The target is restriction endonuclease subunit S, or possibly one domain of it.

Target sequence: MEEWKEYKISDVCKIRHGFAFKGAYFTNEKQPYICVTPGNFDIKGGFKLSKPKYYHGPIPNDYILNKDDLIVTMTDLSKDGDTLGYSAIIPQIRDITFLHNQRIGLVESIASNISKHFLYWVMRTPEYQKYIVNCCSGSTVKHTSPKLIGTYVFKAPDPETQEEIASLLNNLDAKIELNRRINDNLN

Starting binder sequence: MKNIEKVAEALVDEMIEKIVEEDIDYDEEDFKENEEEFIKEFYEFYKKKYGDDEDYEAFKKYIEKNFPPELLALLFPIAKKLYEELKQ

Predicted starting complex, target first:
Amino acid sequence: MEEWKEYKISDVCKIRHGFAFKGAYFTNEKQPYICVTPGNFDIKGGFKLSKPKYYHGPIPNDYILNKDDLIVTMTDLSKDGDTLGYSAIIPQIRDITFLHNQRIGLVESIASNISKHFLYWVMRTPEYQKYIVNCCSGSTVKHTSPKLIGTYVFKAPDPETQEEIASLLNNLDAKIELNRRINDNLN
Amino acid sequence: MKNIEKVAEALVDEMIEKIVEEDIDYDEEDFKENEEEFIKEFYEFYKKKYGDDEDYEAFKKYIEKNFPPELLALLFPIAKKLYEELKQ
């Protein structure tokens, strides 16, 4: 029987705030730059590209997101905080660069004994999200922070097992997305 | 029991089938309280799906080694999300 060890998020990674991009530079016209918002998170986590917020202003270099970056929501405008604290992985989309918005946390400096994709799935569990919502501030506009997210404690096995579990969950999630695309295409 | 992915897919499919057929809302705490019964049901479903001739005790040891409660806590939300997507 293998025992899983406890870890605190703040002990295994850092979460960095994004940049406050000026609203005057947002546009409805398609641009190669999309500012990531809480609206880019699916219910229960994962990345969703719907109603993208295009940007055509100055871009500080430190606030460009890369493929496979792990991000988390730190602000939620919904009634129930449906996305607050949930994680997503930045996708590769041709001719699109994603920008690190102030409301989004970037998970970086992940400890070598923690798989990024395992942590991604930890941050998609109902237990994690319930914890974040219970600790959040604001009644109408809900907020969390790197400090508050950092207090969450989770269990993890050895790194090889973490990768196996993450691969399994990724494969199941891909099956769900494939089924959704098939259903969307049926008449 | 050839790889963990096939076993996990069978587990997710069985959870979905139970939610649909029996209107059961499984969670981690309910699983822990009913673990033996759940593993027996999963064993019969897995055998039916893959035609595996493993006896129950060998299967139970494999599940207990590879599917600790922490892994099941990750799988349950996925099973419920898949059910919700299929139901619309």
């Amino acid at each position: 029987m293998e025992e899983w060890k406890e870890y605190k998020i703040s002990d295994v990674c850092k979460i960095r705030h994004g940049f406050a991009f000026k609203g005057a530079y947002f546009t409805n016209e398609k641009q190669p730059y999309i500012c990531v918002t809480p609206g880019n998170f699916d219910i229960k986590g994962g990345f969703k590209l719907s109603k993208p917020k295009y940007y055509h202003g100055p871009i500080p270099n430190d606030y460009i997101l890369n493929k496979d970056d792990l991000i988390v929501t730190m602000t939620d405008l919904s009634k129930d905080g449906d996305t607050l604290g949930y994680s997503a992985i930045i996708p590769q989309i041709r001719d699109i660069t994603f920008l690190h918005n102030q409301r989004i946390g970037l998970v970086e400096s992940i400890a070598s004994n923690i798989s990024k994709h395992f942590l991604y799935w930890v941050m998609r569990t109902p237990e994690y999200q319930k914890y974040i919502v219970n600790c959040c501030s604001g009644s109408t506009v809900k907020h969390t922070s790197p400090k508050l997210i950092g207090t969450y404690v989770f269990k993890a096995p050895d790194p090889e097992t973490q990768e196996e579990i993450a691969s399994l969950l990724n494969n199941l999630d891909a099956k769900i997305e494939l089924n959704r695309r098939i259903n969307d295409n049926l008449n | 029991m050839k790889n963990i992915e096939k076993v996990a897919e069978a587990l997710v499919d069985e959870m979905i089938e139970k939610i649909v057929e029996e209107d059961i809302d499984y969670d981690e705490e309910d699983f822990k309280e009913n673990e033996e019964e759940f593993i027996k049901e999963f064993y019969e479903f897995y055998k039916k799906k893959y035609g595996d001739d493993e006896d129950y005790e060998a299967f139970k040891k494999y599940i207990e080694k590879n599917f600790p409660p922490e892994l099941l806590a990750l799988l349950f939300p996925i099973a419920k999300k898949l059910y919700e997507e299929l139901k619309q």

Every structure and binding effect described here is inferred by computation, and none has been observed in an experiment.

Q: Following Glu33Lys, how does the binder compare with the starting design in its binding to the target?

A: It is predicted to bind worse. The mutation reverses a charge in the binder's second helix, but neither version settles into a reliable position on the target, so no contact explains the drop. The starting design remains the running best.

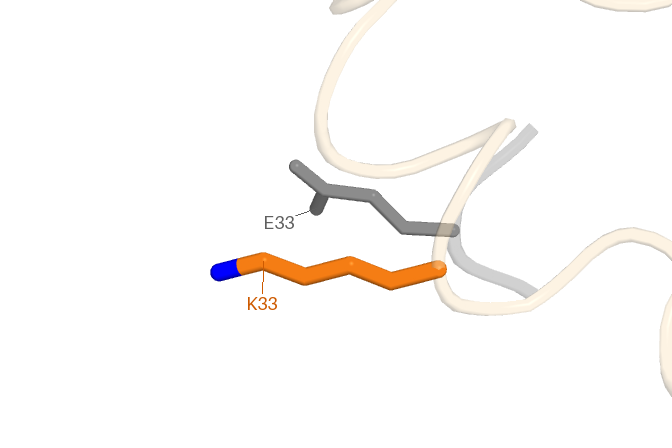
Glu33Lys in superimposed binders, with no target residue near enough to draw; close-ups show the old side chain in gray, the new one in orange and target residues in blue. These views use one predicted model apiece and draw its polar contacts as dashes; the text counts only contacts that most of the models share.

Q: Is the effect of Leu82Ser on affinity enhancing, neutral or detrimental?

A: Enhancing, by prediction. With leucine at this spot in its fourth helix, the binder has no dependable placement. With serine it finds one, although Ser82 only grazes the target's Ile176. So faint a contact hardly explains the gain; a polar residue may simply suit this position better. Leu82Ser is carried forward.

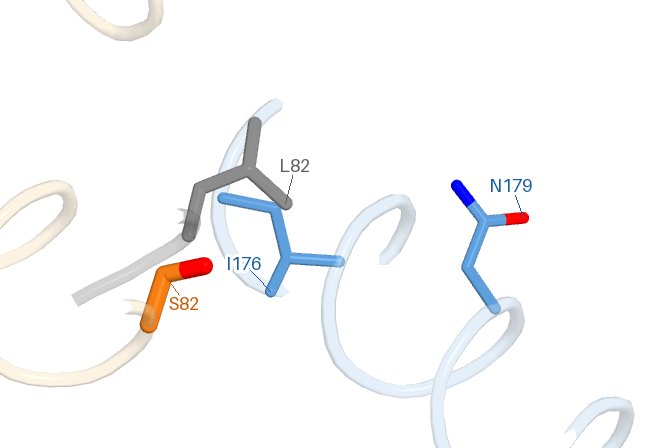
Leu82Ser with the target's Ile176 and Asn179.

Q: Imagine a binder that differs from the running best only by Lys32Trp. How would its affinity compare?

A: Its predicted affinity is roughly unchanged. Lys32, in the binder's second helix, lies near the like charge of the target's Lys155. Tryptophan removes that pairing but makes no lasting contact of its own. Elsewhere, the binder's Asp27 gains a salt bridge to the target's Lys130, while its Leu74 loses packing against the target's Trp4. These changes may cancel out, and Lys32 stays.

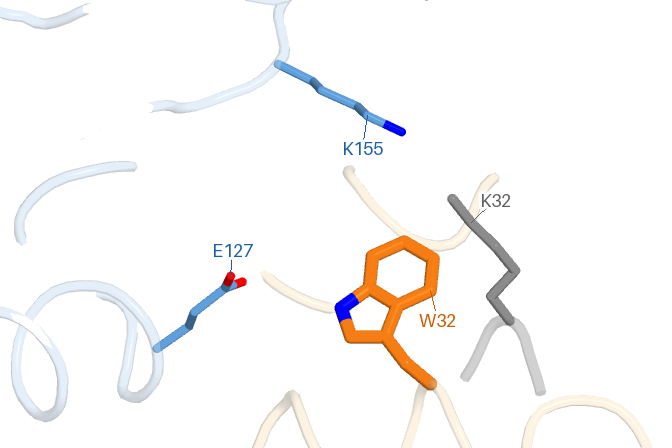
Lys32Trp with the target's Glu127 and Lys155.

Q: Suppose you are considering ordering the Ala8Asn variant. Does it bind better or worse than the running best?

A: Far worse, according to the prediction. Ala8, in the binder's first helix, rests against the target's Leu168 and Leu172. With asparagine there, the binder can no longer be placed with confidence. A methyl group probably fits snugly against these leucines, whereas a larger amide needs more room and hydrogen-bond partners that leucine side chains cannot supply. Ala8 is kept.

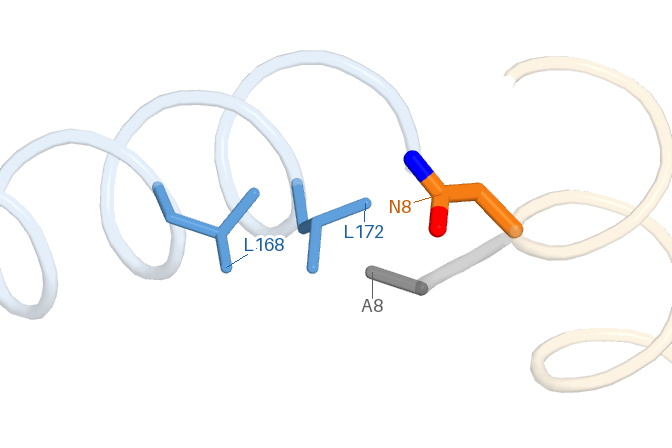
Ala8Asn, overlaid on the earlier design's pose, with the target's Leu168 and Leu172.

Q: After Ala73Leu, how does binding compare with the running best?

A: The binder is expected to bind better. Ala73, in its fourth helix, just brushes the target's Thr125. Leucine reaches Glu127 on the target as well, though both contacts are light. The longer side chain may cover a little more surface, which is only a partial explanation. Ala73Leu joins Leu82Ser in the running best.

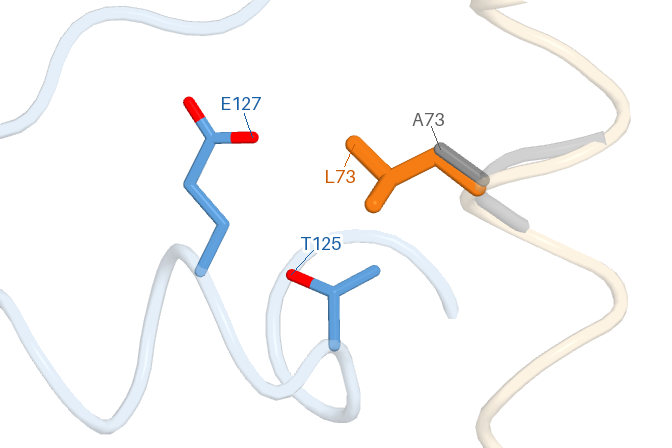
Ala73Leu with the target's Thr125 and Glu127.

Q: How would you classify Ser82Lys: enhancing, neutral or detrimental?

A: The computed effect is enhancing. Where serine only skims the target's Ile176, lysine packs against it. The binder's Leu73 also settles onto the target's Thr125, and its Lys81 onto the target's Asp173 and Ile176. The binder's Glu85 is no longer near the like charge of the target's Asp42, though its Asp25 gives up packing and a salt bridge with the target's Lys130.

Lysine can lay its hydrocarbon stem on isoleucine and leave its charged tip in water, which may be why it outperforms both the short serine and the wholly nonpolar leucine. Lys82 is carried forward.

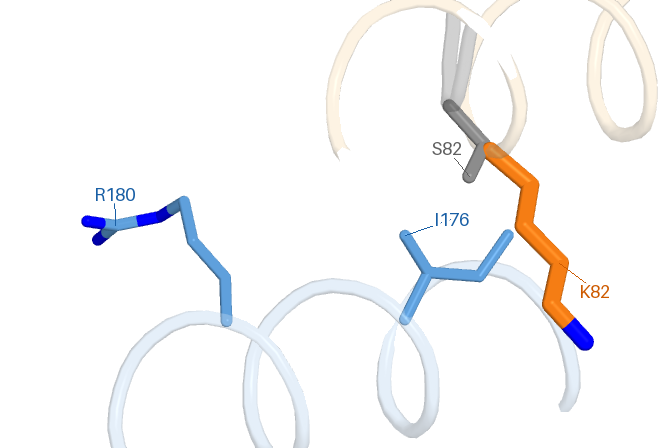
Ser82Lys with the target's Ile176 and Arg180.

Q: If Pro77Ile were the only difference from the running best, what would happen to affinity?

A: Predicted affinity would be much lower. Pro77, in the binder's fourth helix, nestles against the target's Trp121, Arg124 and Thr125. Isoleucine keeps Thr125 and picks up Pro126, but loses Trp121 and Arg124.

The disturbance spreads: the binder's Glu28 loses a backbone hydrogen bond to the target's Glu127, and its Glu70 and Leu73 stop packing on the target's Lys155 and Thr125, respectively. The binder's Lys81 also ends up near the positive Arg124 of the target. Proline's compact ring seems to fit where a branched chain does not, and it stays.

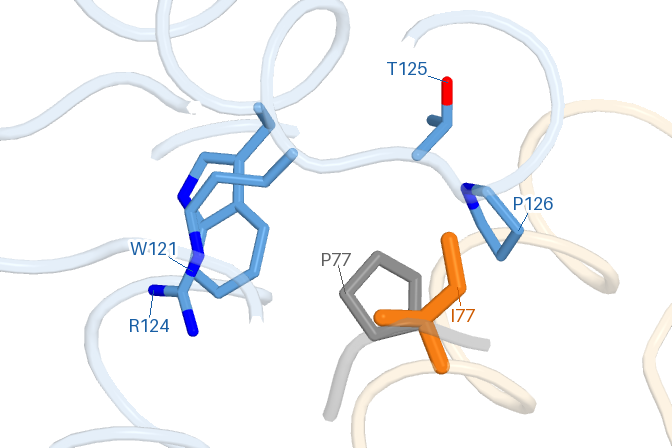
Pro77Ile with the target's Trp121, Arg124, Thr125 and Pro126.

Q: Before ordering the Leu75Arg variant, should you expect better or worse binding than the running best?

A: Expect much worse binding. Leu75, in the binder's fourth helix, lies against the target's Leu169, and with arginine the model finds no convincing arrangement of the complex. The likely reason is the cost of taking a charged group out of water and setting it against a nonpolar surface. Leu75 remains.

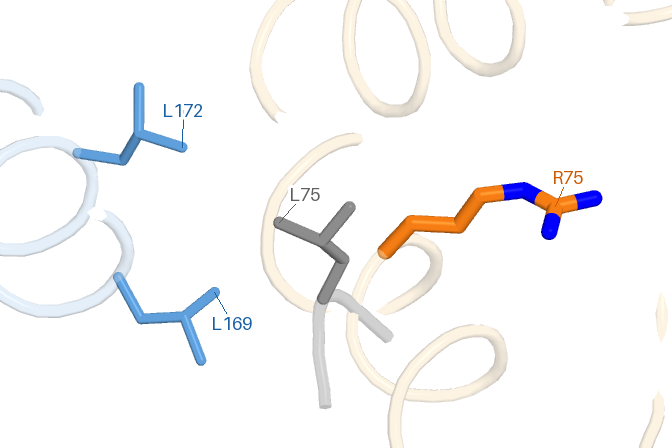
Leu75Arg with the target's Leu169 and Leu172.

Q: Following Pro77Val, how does the binder measure up to the running best?

A: It is predicted to bind worse. Of proline's partners on the target, valine holds Thr125 and lets go of Trp121 and Arg124. As with isoleucine, the binder's Glu28 loses its hydrogen bond, its Leu73 leaves the target's Thr125, and its Lys81 approaches the target's Arg124. The binder's Leu74 also comes off the target's Phe118. The smaller valine costs less than isoleucine, but similar size evidently cannot stand in for proline's shape. Pro77 is retained.

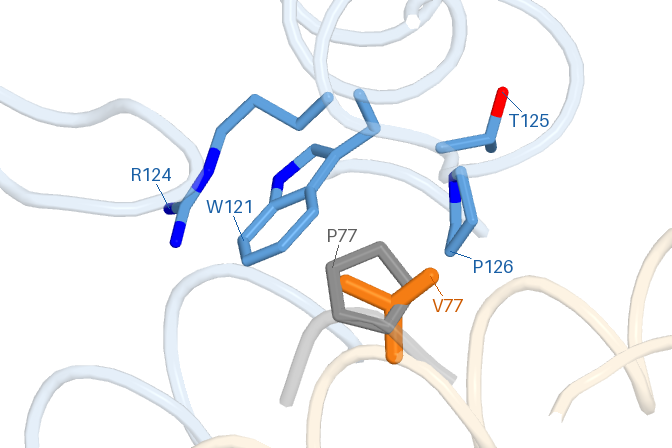
Pro77Val with the target's Trp121, Arg124, Thr125 and Pro126.

Q: Would you call Leu75Glu enhancing, neutral or detrimental for affinity?

A: Strongly detrimental, in the prediction. Leucine's contact with the target's Leu169 gives way to a complex with no trustworthy pose, just as with arginine. Since both signs of charge fare badly, the position probably needs a nonpolar side chain, whether for the interface or for the binder's own fold. The running best keeps Leu75.

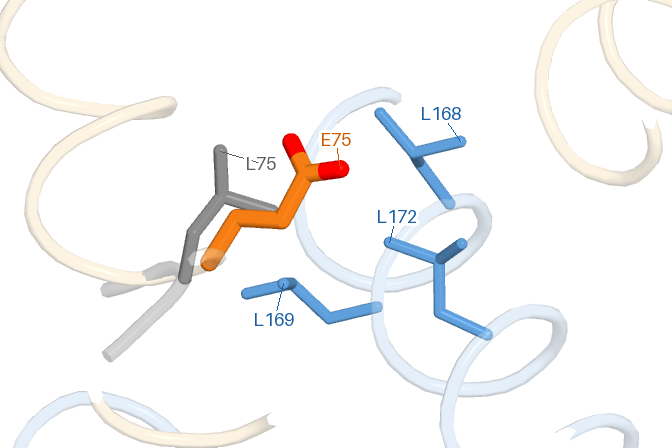
Leu75Glu with the target's Leu168, Leu169 and Leu172.

Q: Picture the running best with Leu71Gln as its only change. How would its affinity compare?

A: The modelled affinity is lower. Leu71, early in the binder's fourth helix, packs against the target's Trp4 and Ile165. Glutamine touches the same residues, while the binder's neighboring Glu70 loses its packing on the target's Lys155. A contact can persist and still be worth less: a polar amide is probably a poorer partner than leucine for these hydrophobic side chains. Leu71 stays.

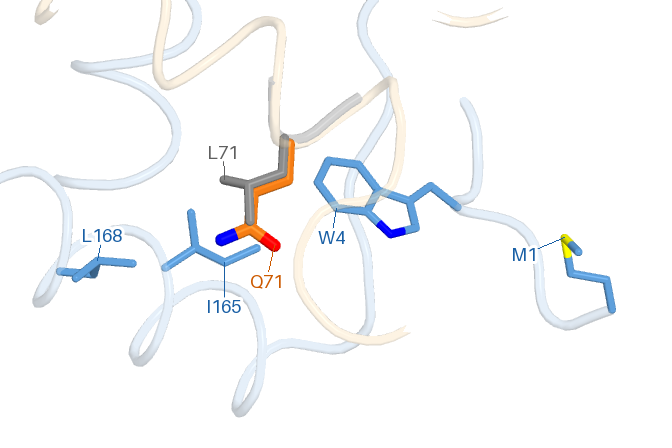
Leu71Gln with the target's Met1, Trp4, Ile165 and Leu168.

Q: Say the Leu73Ala variant is up for ordering. Does it bind better or worse than the running best?

A: Far worse; predicted binding drops sharply. In the running best, Leu73 packs against the target's Thr125 and Glu127, and trimming it to alanine leaves the binder without a well-defined placement. This supports the value of leucine's reach. An earlier design did dock with Ala73, alongside Ser82, so the size of the effect may depend on the rest of the sequence. Leu73 is kept.

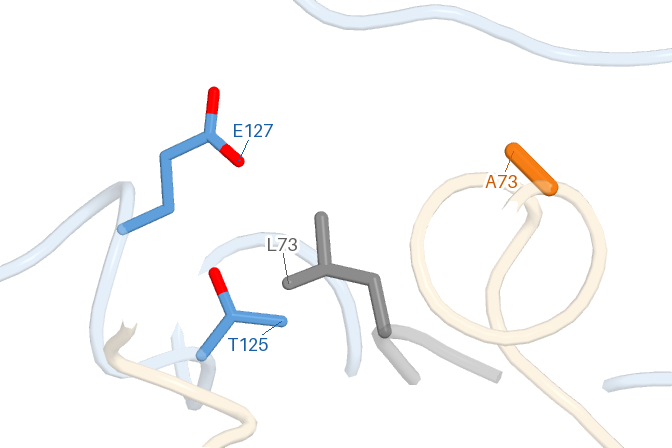
Leu73Ala, overlaid on the earlier design's pose, with the target's Thr125 and Glu127.

Q: With Glu9Gln in place, how does binding compare with the running best?

A: It is computed to be worse. Glu9, in the binder's first helix, packs on the target's Leu172 and Lys175 and forms a salt bridge with that lysine. Glutamine, similar in shape but neutral, keeps only Leu172, which suggests that the charge matters.

Farther off, the binder's Glu70 loses a salt bridge to the target's Lys155, and its Lys81 stops packing on the target's Asp173 and lies near the like-charged Arg124. Glu9 remains.

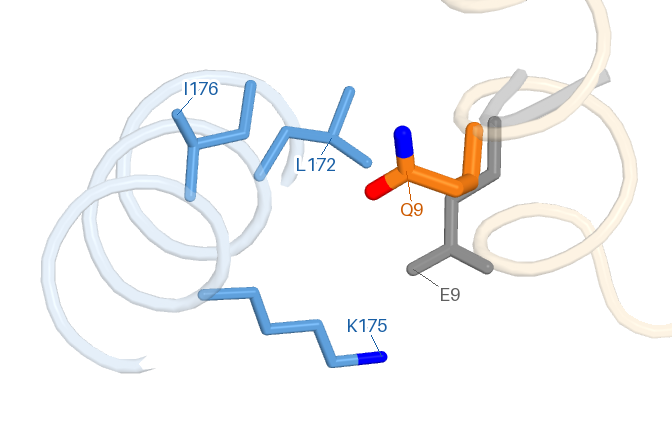
Glu9Gln with the target's Leu172, Lys175 and Ile176.

Q: Is Glu85Leu an enhancing, neutral or detrimental mutation?

A: It is predicted to be enhancing. Glu85, near the end of the binder's fourth helix, packs against the target's Ile176 and Arg180 without forming a salt bridge. Leucine packs only on Arg180, and the binder's Lys81 loses its packing on the target's Asp173. The contacts do not account for the gain, although leucine favors helices and may suit the hydrocarbon stem of arginine. Leu85 is carried forward.

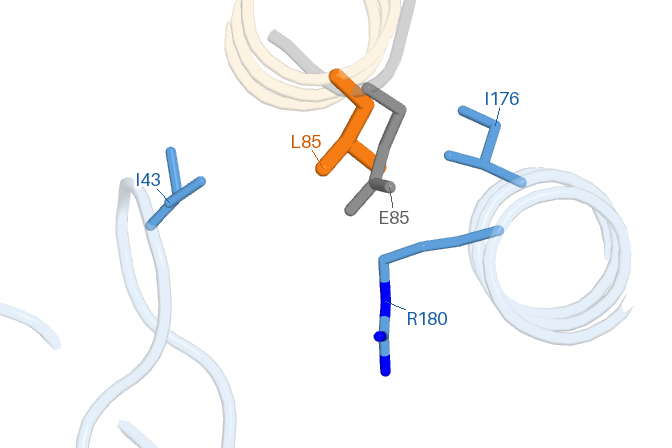
Glu85Leu with the target's Ile43, Ile176 and Arg180.

Q: Imagine changing the running best by Pro77Leu alone. How would affinity compare?

A: It is predicted to be far lower. Leucine preserves proline's contacts with the target's Trp121 and Arg124 but loses Thr125. The binder's Pro68 and Ile78 gain packing on the target's Trp4 and Asp173, respectively. However, its Ala8 leaves the target's Leu172, and its Glu28 loses both the hydrogen bond to the target's Glu127 and a salt bridge to Lys155.

None of the replacements tried touches Trp121, Arg124 and Thr125 together, so proline's shape, and perhaps its hold on the backbone, seems to seat the binder. Pro77 stays.

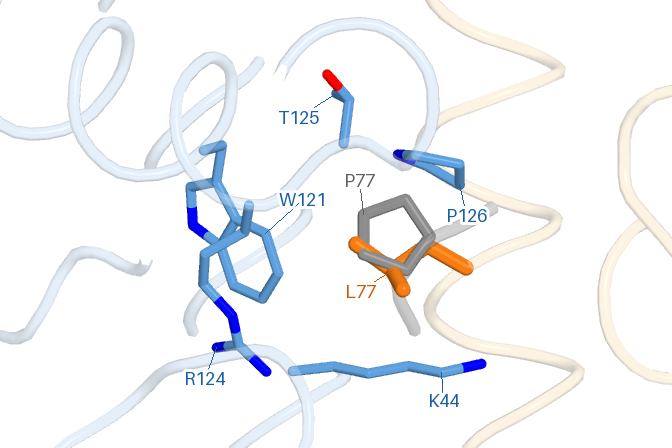
Pro77Leu with the target's Lys44, Trp121, Arg124, Thr125 and Pro126.

The best design overall carries Ala73Leu + Leu82Lys + Glu85Leu, with position 82 changed by way of serine. It has a confidently modelled interface and is predicted to bind far better than the start.

Final binder sequence: MKNIEKVAEALVDEMIEKIVEEDIDYDEEDFKENEEEFIKEFYEFYKKKYGDDEDYEAFKKYIEKNFPPELLLLLFPIAKKKYELLKQ

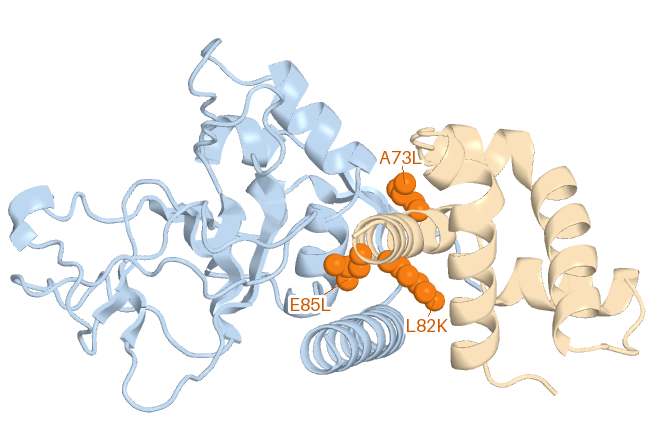
The whole final complex, with the target in pale blue, the binder in pale orange and the side chains that differ from the start as orange spheres.

For this target, the predictions favor a hydrophobic center supplied mainly by the binder's fourth helix. Leu71 meets the target's Ile165, and Leu75 its Leu169. The binder's Leu74 and Ile78, though never varied, cover the target's Trp121 and neighboring nonpolar residues. Close fit appears to matter at Pro77, against the target's Trp121, Arg124 and Thr125, and at Ala8, against its Leu168 and Leu172.

Around that center, the predictions favor side chains with some reach: Leu73 toward the target's Glu127, Lys82 along its Ile176 and Leu85 against its Arg180. They also favor an acid at binder position 9 to pair with the target's Lys175. The binder's Glu5, Glu28 and Lys81 form further modelled salt bridges that no trial tests directly.

The predictions argue against charge at binder position 75, a polar amide at 8 or 71, a neutral substitute for Glu9, shortening Leu73, and exchanging Pro77 for a branched hydrophobic side chain.